# Tuning a nanobody against an ACT domain-containing protein

The target is an ACT domain-containing protein: MVQFSIFLANRVGKMMELVKWLDEQHVRIAALAVHEASDHAVVRVVTSNANVTRSVLTEQHLTFIESDILVVALDRDHTLSDMCRFVLSAELNIRFTYPLFGWEGGPAAIALAIDDPTMAGQILRRKEFRLLGEADMPSLPV

The binder starts as this nanobody, numbered sequentially rather than by an antibody scheme: QVQLQESGGGLVQAGGSLRLSCAASGSSISDGAAGWYRQAPGKQREFVAISHEDRPQYAGSVKGRFTISRDNAKNTVYLQMNSLEPEDTAVYYCNVYKNDEFYWGQGTQVTVSA

Co-folded model of the target and the binder:
């Protein structure tokens, strides 16, 4: 999955515009986290459509970074503590995590930012964790 | 880990120009965002400019006068400052955002005399 880290110098108004622009393109914001850095914000988003998101951000002349992130479904047999245990025992460092917004019929899920997403993904799949992609996330209704 | 060293600061008359450089070491900045912040005496540090690839962003007070650029082969970011005003007087800090962390230089003094 793609995480966008978006730099917003005019923080409050621009964040509202960002949400509005994605809604107009029927793109679901699946997860969002905000980090304040001095006099601007870094907004992290995971969306239902990275290609459209990239186009929106580019058209609005925003500065952003894309990074690989895992989206891990959690359930009774695939718990958060088991996920953490498996990746830490492989000596992978978790940089941060944040929950996804739910959708109807969707699983509980967490965004996982980790040093080696490819290795972490292989480990978690071998332990039968479900890794979600954009196809698992419904777009916003028209 | 990224280590940053600024240069090119100094004293200049109003209307003049300066070019700041920031050399990075320890890691490449090609996959990160690189930028500039400034702090005047008694004020909070404020955003000046940031760039990732070909997508620059500027503070409104410097837009049209300052230009950020970078040379990934030299692992260096630049700030071209034109039409300098006394209110641009500050310590200018280089900044890199990479792996969800900010890295800061030690700063370089820019003084614009009337």
């Amino acid at each position: 999955m793609v995480q966008f880290s978006i730099f917003l110098a005019n923080r409050v108004g621009k964040m509202m515009e960002l949400v509005k622009w994605l809604d107009e393109q029927h793109v679901r914001i699946a997860a969002l986290a905000v980090h304040e850095a001095s006099d601007h914000a870094v907004v992290r988003v995971v969306t239902s459509n990275a290609n459209v998101t990239r186009s929106v951000l580019t058209e609005q002349h925003l500065t952003f970074i894309e990074s690989d992130i895992l989206v891990v479904a959690l359930d009774r047999d695939h718990t958060l503590s088991d996920m953490c245990r498996f990746v830490l025992s492989a000596e992978l460092n978790i940089r941060f995590t944040y929950p996804l917004f739910g959708w109807e019929g969707g699983p509980a899920a967490i965004a996982l930012a980790i040093d080696d997403p490819t290795m972490a993904g292989q480990i978690l799949r071998r332990k039968e964790f479900r890794l979600l992609g954009e196809a698992d996330m419904p777009s916003l209704p028209v | 880990q990224v280590q940053l060293q600024e240069s090119g600061g100094g004293l200049v008359q109003a209307g003049g120009s300066l070019r700041l450089s920031c050399a990075a070491s320890g890691s490449s900045i090609s996959d990160g965002a690189a930028g500039w912040y400034r702090q005047a005496p008694g004020k909070q540090r404020e955003f000046v400019a940031i760039s990732h690839e070909d997508r620059p962003q500027y503070a409104g007070s410097v837009k049209g006068r300052f230009t950020i650029s970078r040379d990934n082969a030299k692992n260096t970011v630049y700030l071209q400052m034109n039409s300098l005003e006394p209110e641009d007087t500050a310590v200018y800090y280089c900044n890199v955002y990479k792996n969800d962390e900010f890295y800061w230089g030690q700063g370089t003094q820019v003084t614009v005399s009337a």

All structures and binding outcomes here are computed predictions, and none comes from an experiment.

## The binder's CDR3 and the surface around target F7

What happens with Y to R at position 97 and D to S at position 100? In the binder's CDR3 loop, Y97 rests against target F7, V42 and I65, while D100 forms a salt bridge with target R44 and touches F96. The pair is computed to be unfavorable, and the starting design remains the parent sequence. The candidate has no reliable pose, but losing both an aromatic ring and a charge complementary to target R44 is a plausible cause.

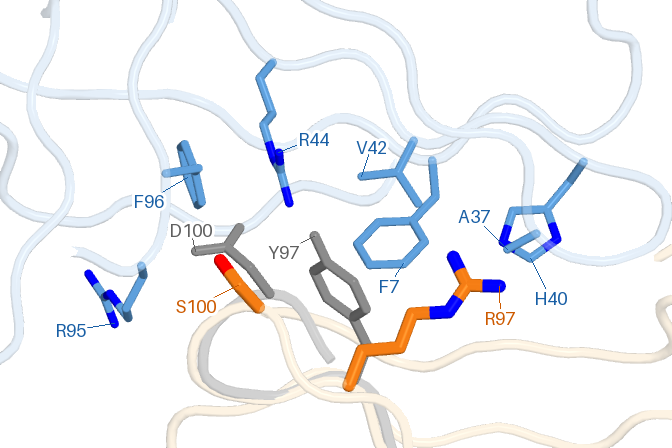
Positions 97 (Y to R) and 100 (D to S) overlaid on the parent pose near target F7 and R44, with old side chains gray, new ones orange and target residues blue. Only one of the repeated predictions is pictured each time, with dashes for its possible hydrogen bonds; the discussion ignores those that don't recur across predictions.

How about I to N at position 50 with F to I at position 102? Binder I50 touches target F7 and T63, and binder F102 meets target F7, A37, H40 and V42. This is also expected to hurt and is dropped. The candidate cannot be placed with confidence, perhaps because it offers less hydrophobic cover for target F7.

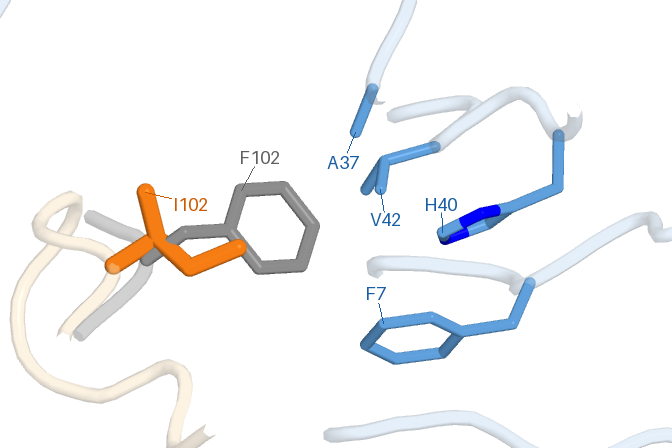
F to I at position 102, overlaid on the parent pose beside target F7, A37, H40 and V42.

## CDR2 at target T63, and CDR3 at target R44

What does P to A at position 56 do, where the CDR2 proline makes no consistent target contact? It is computed to be favorable and enters the parent sequence. The alanine only grazes target T63, but neighboring binder Q57 gains hydrogen bonds to that residue's backbone and side chain. Target H40 gains contact with binder F47 and loses it with F102. Removing proline's constraint may let the loop settle into a better position.

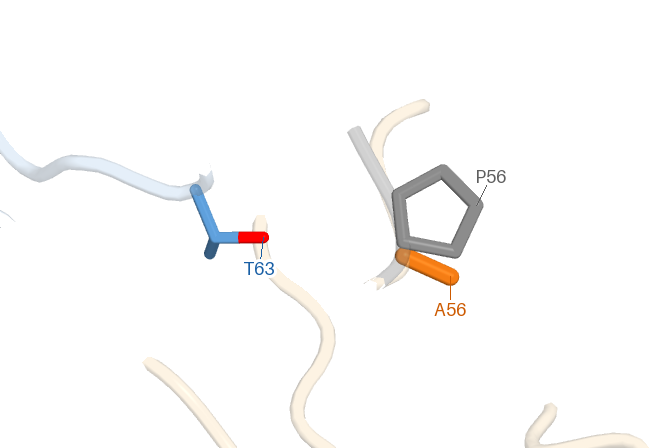
P to A at position 56, beside target T63.

Can another ring serve, with Y to H at position 97? The tyrosine now lies against target F7, V42 and I65 and hydrogen-bonds to R44. The mutation is expected to hurt, so tyrosine stays. Histidine keeps target F7 and R44 but loses V42 and I65, and binder Q57 and D100 each lose a hydrogen bond. The smaller, more polar ring probably covers this hydrophobic patch less well.

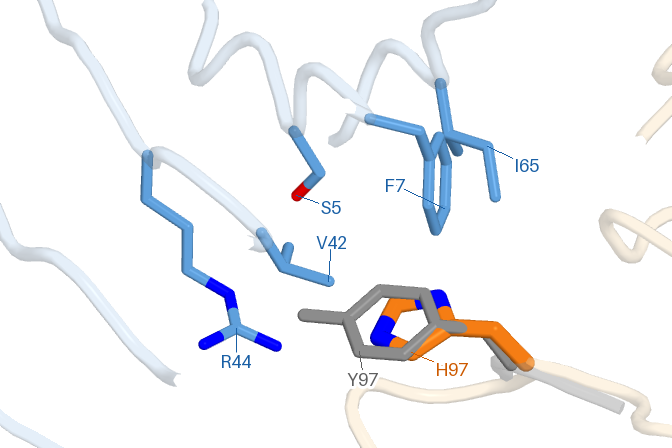
Y to H at position 97, among target F7, V42, R44 and I65.

What follows from A to L at position 56 and D to R at position 100? Binder A56 brushes target T63, while D100 forms salt bridges with target R44 and R95, hydrogen-bonds to Q3 and touches F96. The candidate is computed to be strongly unfavorable and is set aside. No dependable pose emerges. Putting a positive charge beside two target arginines is the likelier problem, although the leucine may contribute.

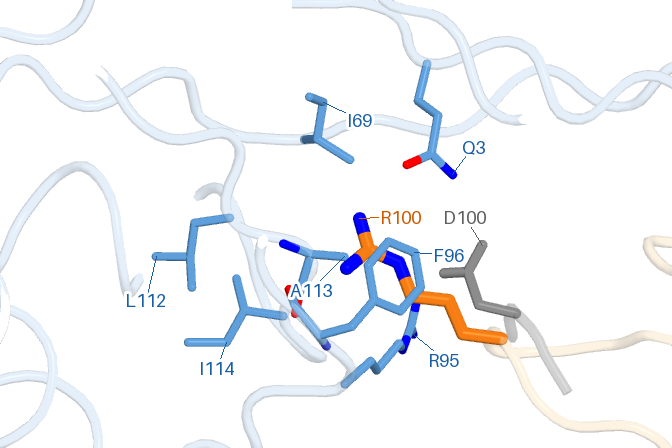
D to R at position 100, overlaid on the parent pose near target Q3, R95 and F96.

And Q to H at position 57 with D to I at position 100? The glutamine hydrogen-bonds to target T63 and the backbone of F7, and the aspartate pairs with target R44 and R95. These mutations are expected to hurt badly, and neither is kept. The binding mode is uncertain, but isoleucine cannot form salt bridges, which may explain part of the loss.

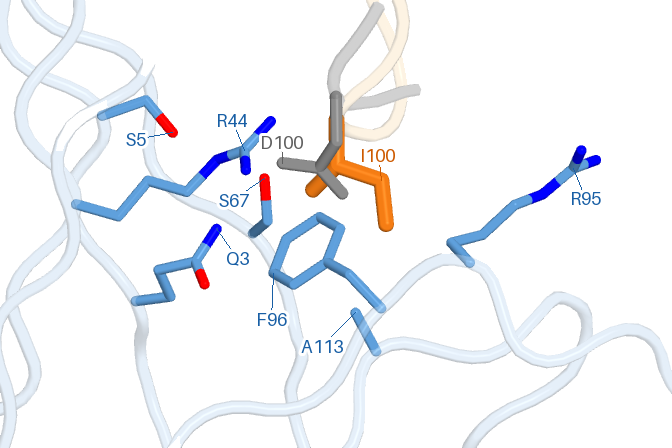
D to I at position 100, near target Q3, R44, R95 and F96.

How does the binder take Q to T at position 57 and E to R at position 101? Its Q57 bonds to target F7 and T63, whereas its E101 has no lasting contact. The pair is expected to help, and both join the parent sequence. Binder T57 hydrogen-bonds to target T63 through its own backbone and side chain, and binder F47 and F102 regain target A9 and H40, respectively. The new arginine has no steady partner here. Threonine may fit the site more neatly, but the two mutations' effects cannot be separated.

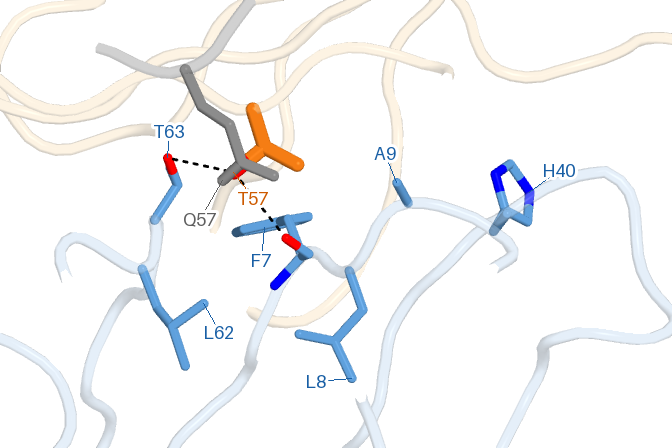
Q to T at position 57, near target F7, A9 and T63.

What about H to N at position 52 with Y to D at position 97? Both original residues touch target I65, and the tyrosine also reaches target S5, F7, V42 and R44. The result is computed to be highly unfavorable, leaving the parent sequence unchanged. There is no trustworthy pose to inspect. Despite the nearby arginine, a short, charged aspartate seems a poor match for the largely nonpolar surface under the ring.

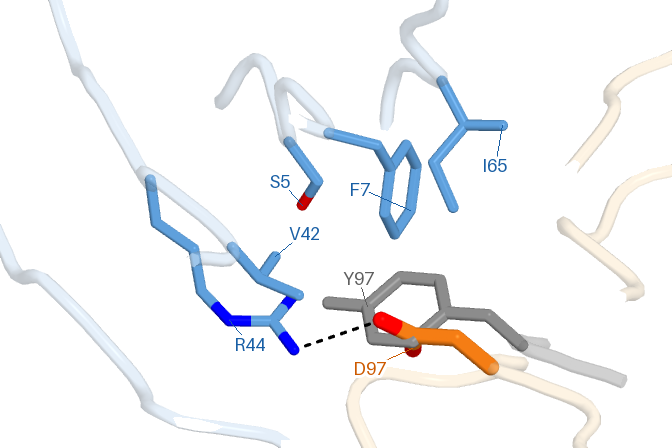
Y to D at position 97, among target S5, F7, V42, R44 and I65.

Does A to V at position 56 matter? The alanine's backbone now hydrogen-bonds to target T63. The mutation is computed to be roughly neutral, and alanine is retained. Valine makes the same bond, suggesting that a little extra side chain adds nothing to a contact made by the backbone.

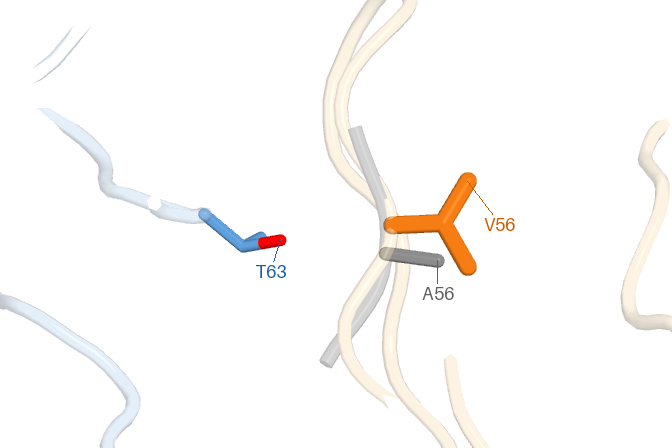
A to V at position 56, beside target T63.

## Around target F7, H40 and I65

What comes of I to L at position 50 and F to G at position 102? The isoleucine sits against target F7, and the phenylalanine against target H40 and V42. The combination is expected to hurt considerably and is discarded. No convincing pose is found. A changed shape beside target F7 or a more flexible CDR3 could be responsible.

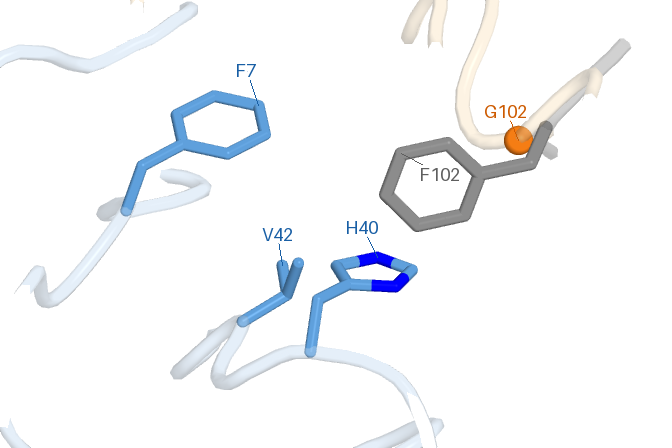
F to G at position 102, near target F7, H40 and V42.

What if G to Y at position 32 accompanies F to S at position 102? The CDR1 glycine skims target I65, and the phenylalanine contacts target H40 and V42. This candidate is computed to be favorable and becomes the parent sequence. Binder Y32 still only skims target I65, and S102 has no stable contact. Elsewhere, binder R55, K98 and R101 gain contacts with target H61, I65 and R95, respectively, while D100 loses its backbone bond to target R44. The benefit may come from the loops resettling, and neither mutation can claim it alone. Evidently the ring at position 102 is dispensable in this setting.

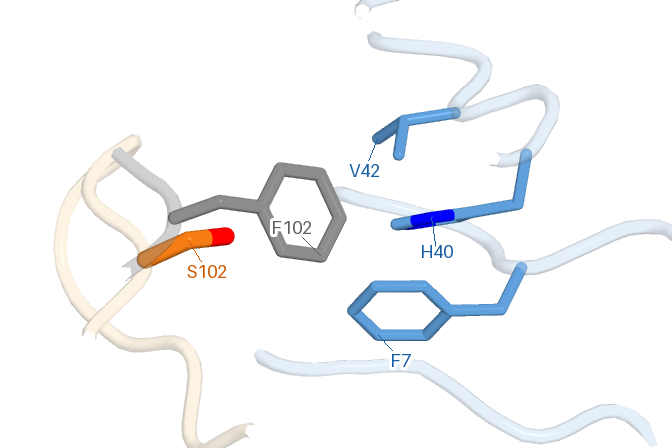
F to S at position 102, near target F7, H40 and V42.

How do D to F at position 31 and H to V at position 52 fare? The aspartate lightly touches target I65, and the histidine leans on it. They are expected to hurt substantially and are not adopted. Binder F31 remains peripheral, while V52 meets target T63 and F64 instead of I65. Binder T57 loses its backbone bond to target T63, and R55 loses packing against target L62. A disturbed CDR2 is one possible explanation, and removal of the aspartate is another.

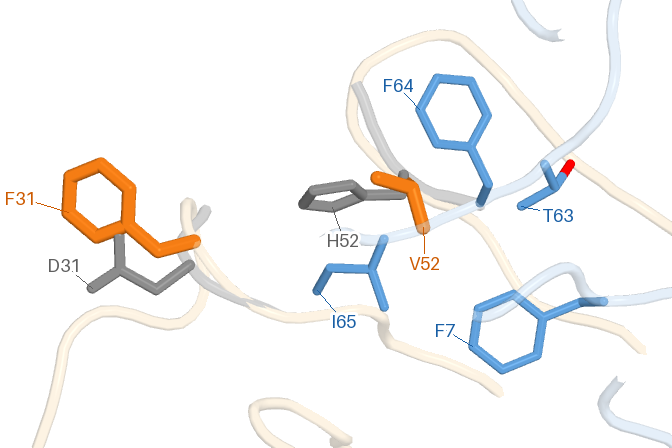
H to V at position 52 and D to F at position 31, with target T63, F64 and I65.

What is the effect of I to L at position 50 with S to T at position 51? The isoleucine contacts target F7, and the serine just reaches target T63. Though chemically conservative, the pair is computed to be very unfavorable and is rejected. Leucine touches target F7 and T63, threonine stays marginal, and binder R101 loses its contact with target R95. These small differences do not explain so large a drop.

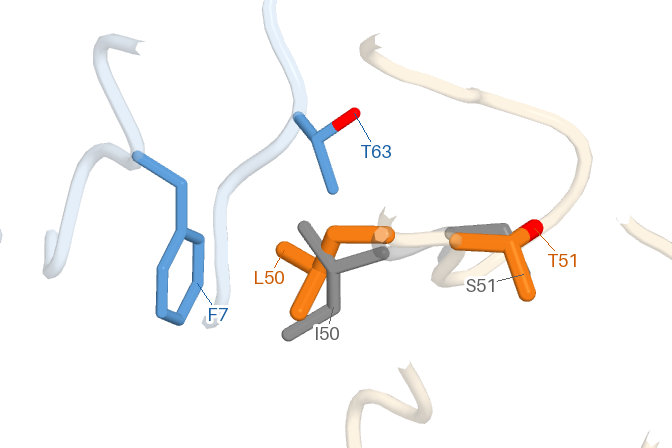
I to L at position 50 and S to T at position 51, beside target F7 and T63.

What does D to G at position 31 do alone, given the aspartate's glancing contact with target I65? It is expected to hurt a great deal, so aspartate stays. Glycine makes no consistent contact, and distant interactions change: binder F47 loses target H40 and binder Y97 loses target S5, while binder N99 gains target R95. The aspartate may support CDR1's shape, which would also fit the phenylalanine result, but the contacts do not establish this.

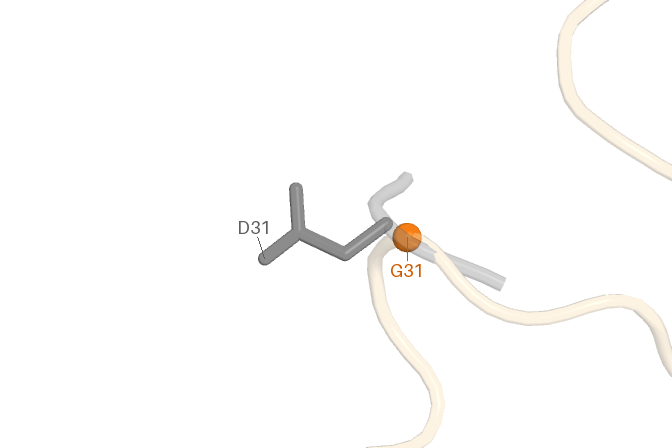
D to G at position 31, with no target residue close enough to be drawn.

How is I to K at position 50 received, where isoleucine lies against target F7? It is computed to be strongly unfavorable and is not carried forward. The candidate has no well-defined pose, and burying a charge against a nonpolar ring is probably costly. Together with the asparagine and leucine candidates, this suggests that both isoleucine's hydrophobicity and its shape matter.

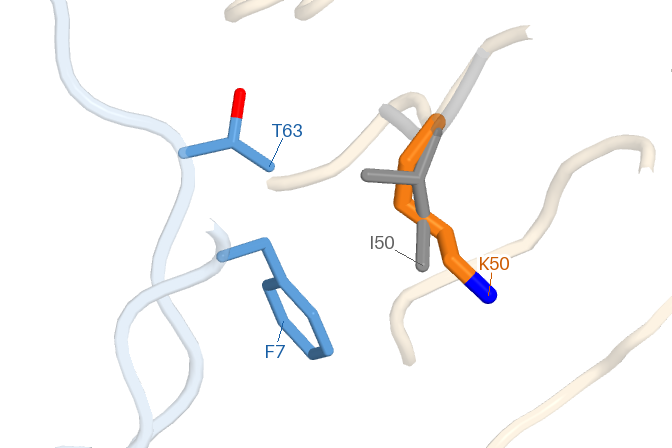
I to K at position 50, overlaid on the parent pose beside target F7 and T63.

## Polar contacts at target T63 and R95

Where do T to F at position 57 and D to T at position 100 lead? Binder T57 hydrogen-bonds to target T63, and D100 engages target Q3, R44, R95 and F96. The pair is expected to hurt, and the parent sequence stands. The modelled pose shifts: binder F57 spreads over target F7, L8, A9, H40 and T63, while T100 bonds to target R95 and the backbone of D115. These new contacts apparently fail to repay the lost salt bridges and hydrogen bonds.

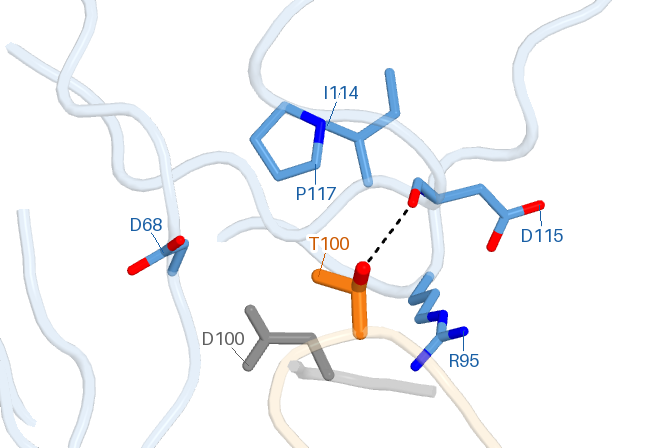
D to T at position 100 near target R95, D115 and P117, with the old binder overlaid on the new pose.

What about S to T at position 51 with A to S at position 56? Binder S51 brushes target T63, to which the backbone of A56 bonds. Little change is expected, and the parent sequence is kept. Both contacts persist, while binder I50 gains target T63 and binder F47 loses target H40. Threonine seems tolerated at position 51, which points toward leucine at position 50 as the trouble in their earlier pairing.

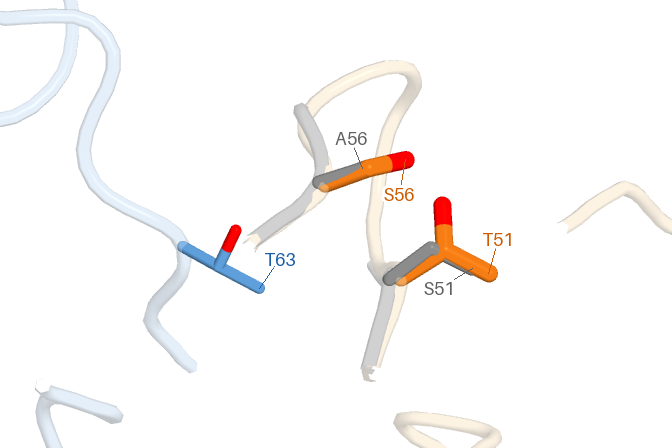
A to S at position 56 and S to T at position 51, beside target T63.

What results from Y to L at position 58 and D to G at position 100? The tyrosine grazes target A9, and the aspartate bridges target R44 and R95. The candidate is computed to be markedly unfavorable and is dropped. Leucine likewise grazes target A9, but glycine hardly reaches target R44 and F96, and binder R101 loses a salt bridge with target D115. The broken charge network is the likeliest cause, though position 58 may share the blame.

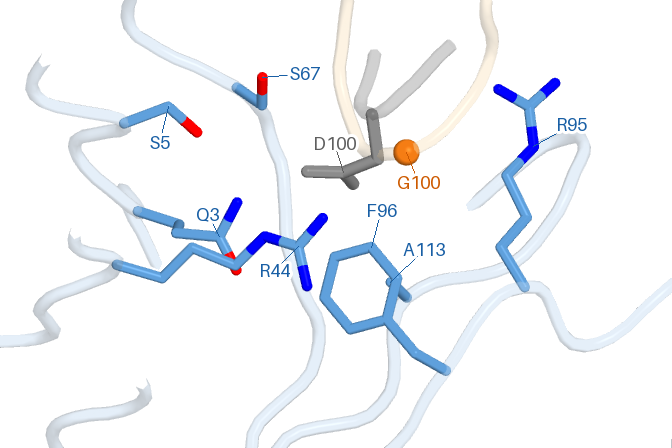
D to G at position 100, near target Q3, R44, R95 and F96.

## The interface as a whole

The best design, computed to be far more favorable than the start, is: QVQLQESGGGLVQAGGSLRLSCAASGSSISDYAAGWYRQAPGKQREFVAISHEDRATYAGSVKGRFTISRDNAKNTVYLQMNSLEPEDTAVYYCNVYKNDRSYWGQGTQVTVSA

It carries G to Y at position 32, P to A at 56, Q to T at 57, E to R at 101 and F to S at 102, and its interface is predicted with confidence.

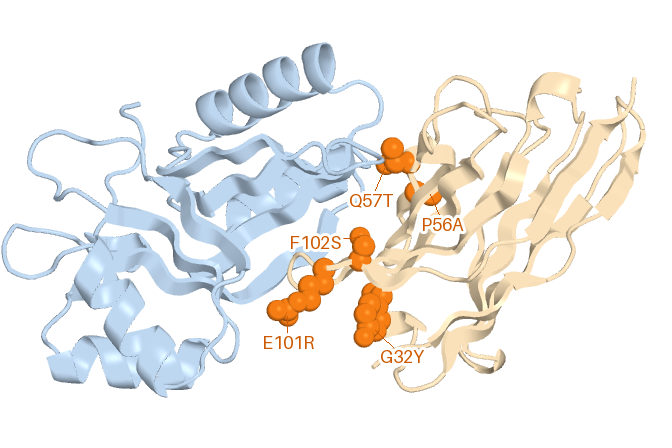
The final complex, with the target pale blue, the binder pale orange and side chains that differ from the start as orange spheres.

The predictions favor a binder that covers target F7 and I65 with well-fitted side chains: isoleucine at 50 and a large aromatic ring, tyrosine, at 97, supported by A33 and H52. They also favor aspartate at 100 to pair with target R44 and R95. Every candidate replacing it fares worse, although each carries a second mutation. Nearby, binder R101 pairs with target D115, while framework residues Y37, F47 and W104 meet the target loop at D39 and H40.

Along target T63, the preference is for hydrogen bonds from CDR2, with threonine at 57 and a modest non-proline residue such as alanine, valine or serine at 56. Position 102 can be serine, at least alongside binder Y32. The predictions argue against a positive charge at 50, a smaller polar residue at 97 and loss of the acid at 100. They also discourage replacing binder D31, however little it appears to touch.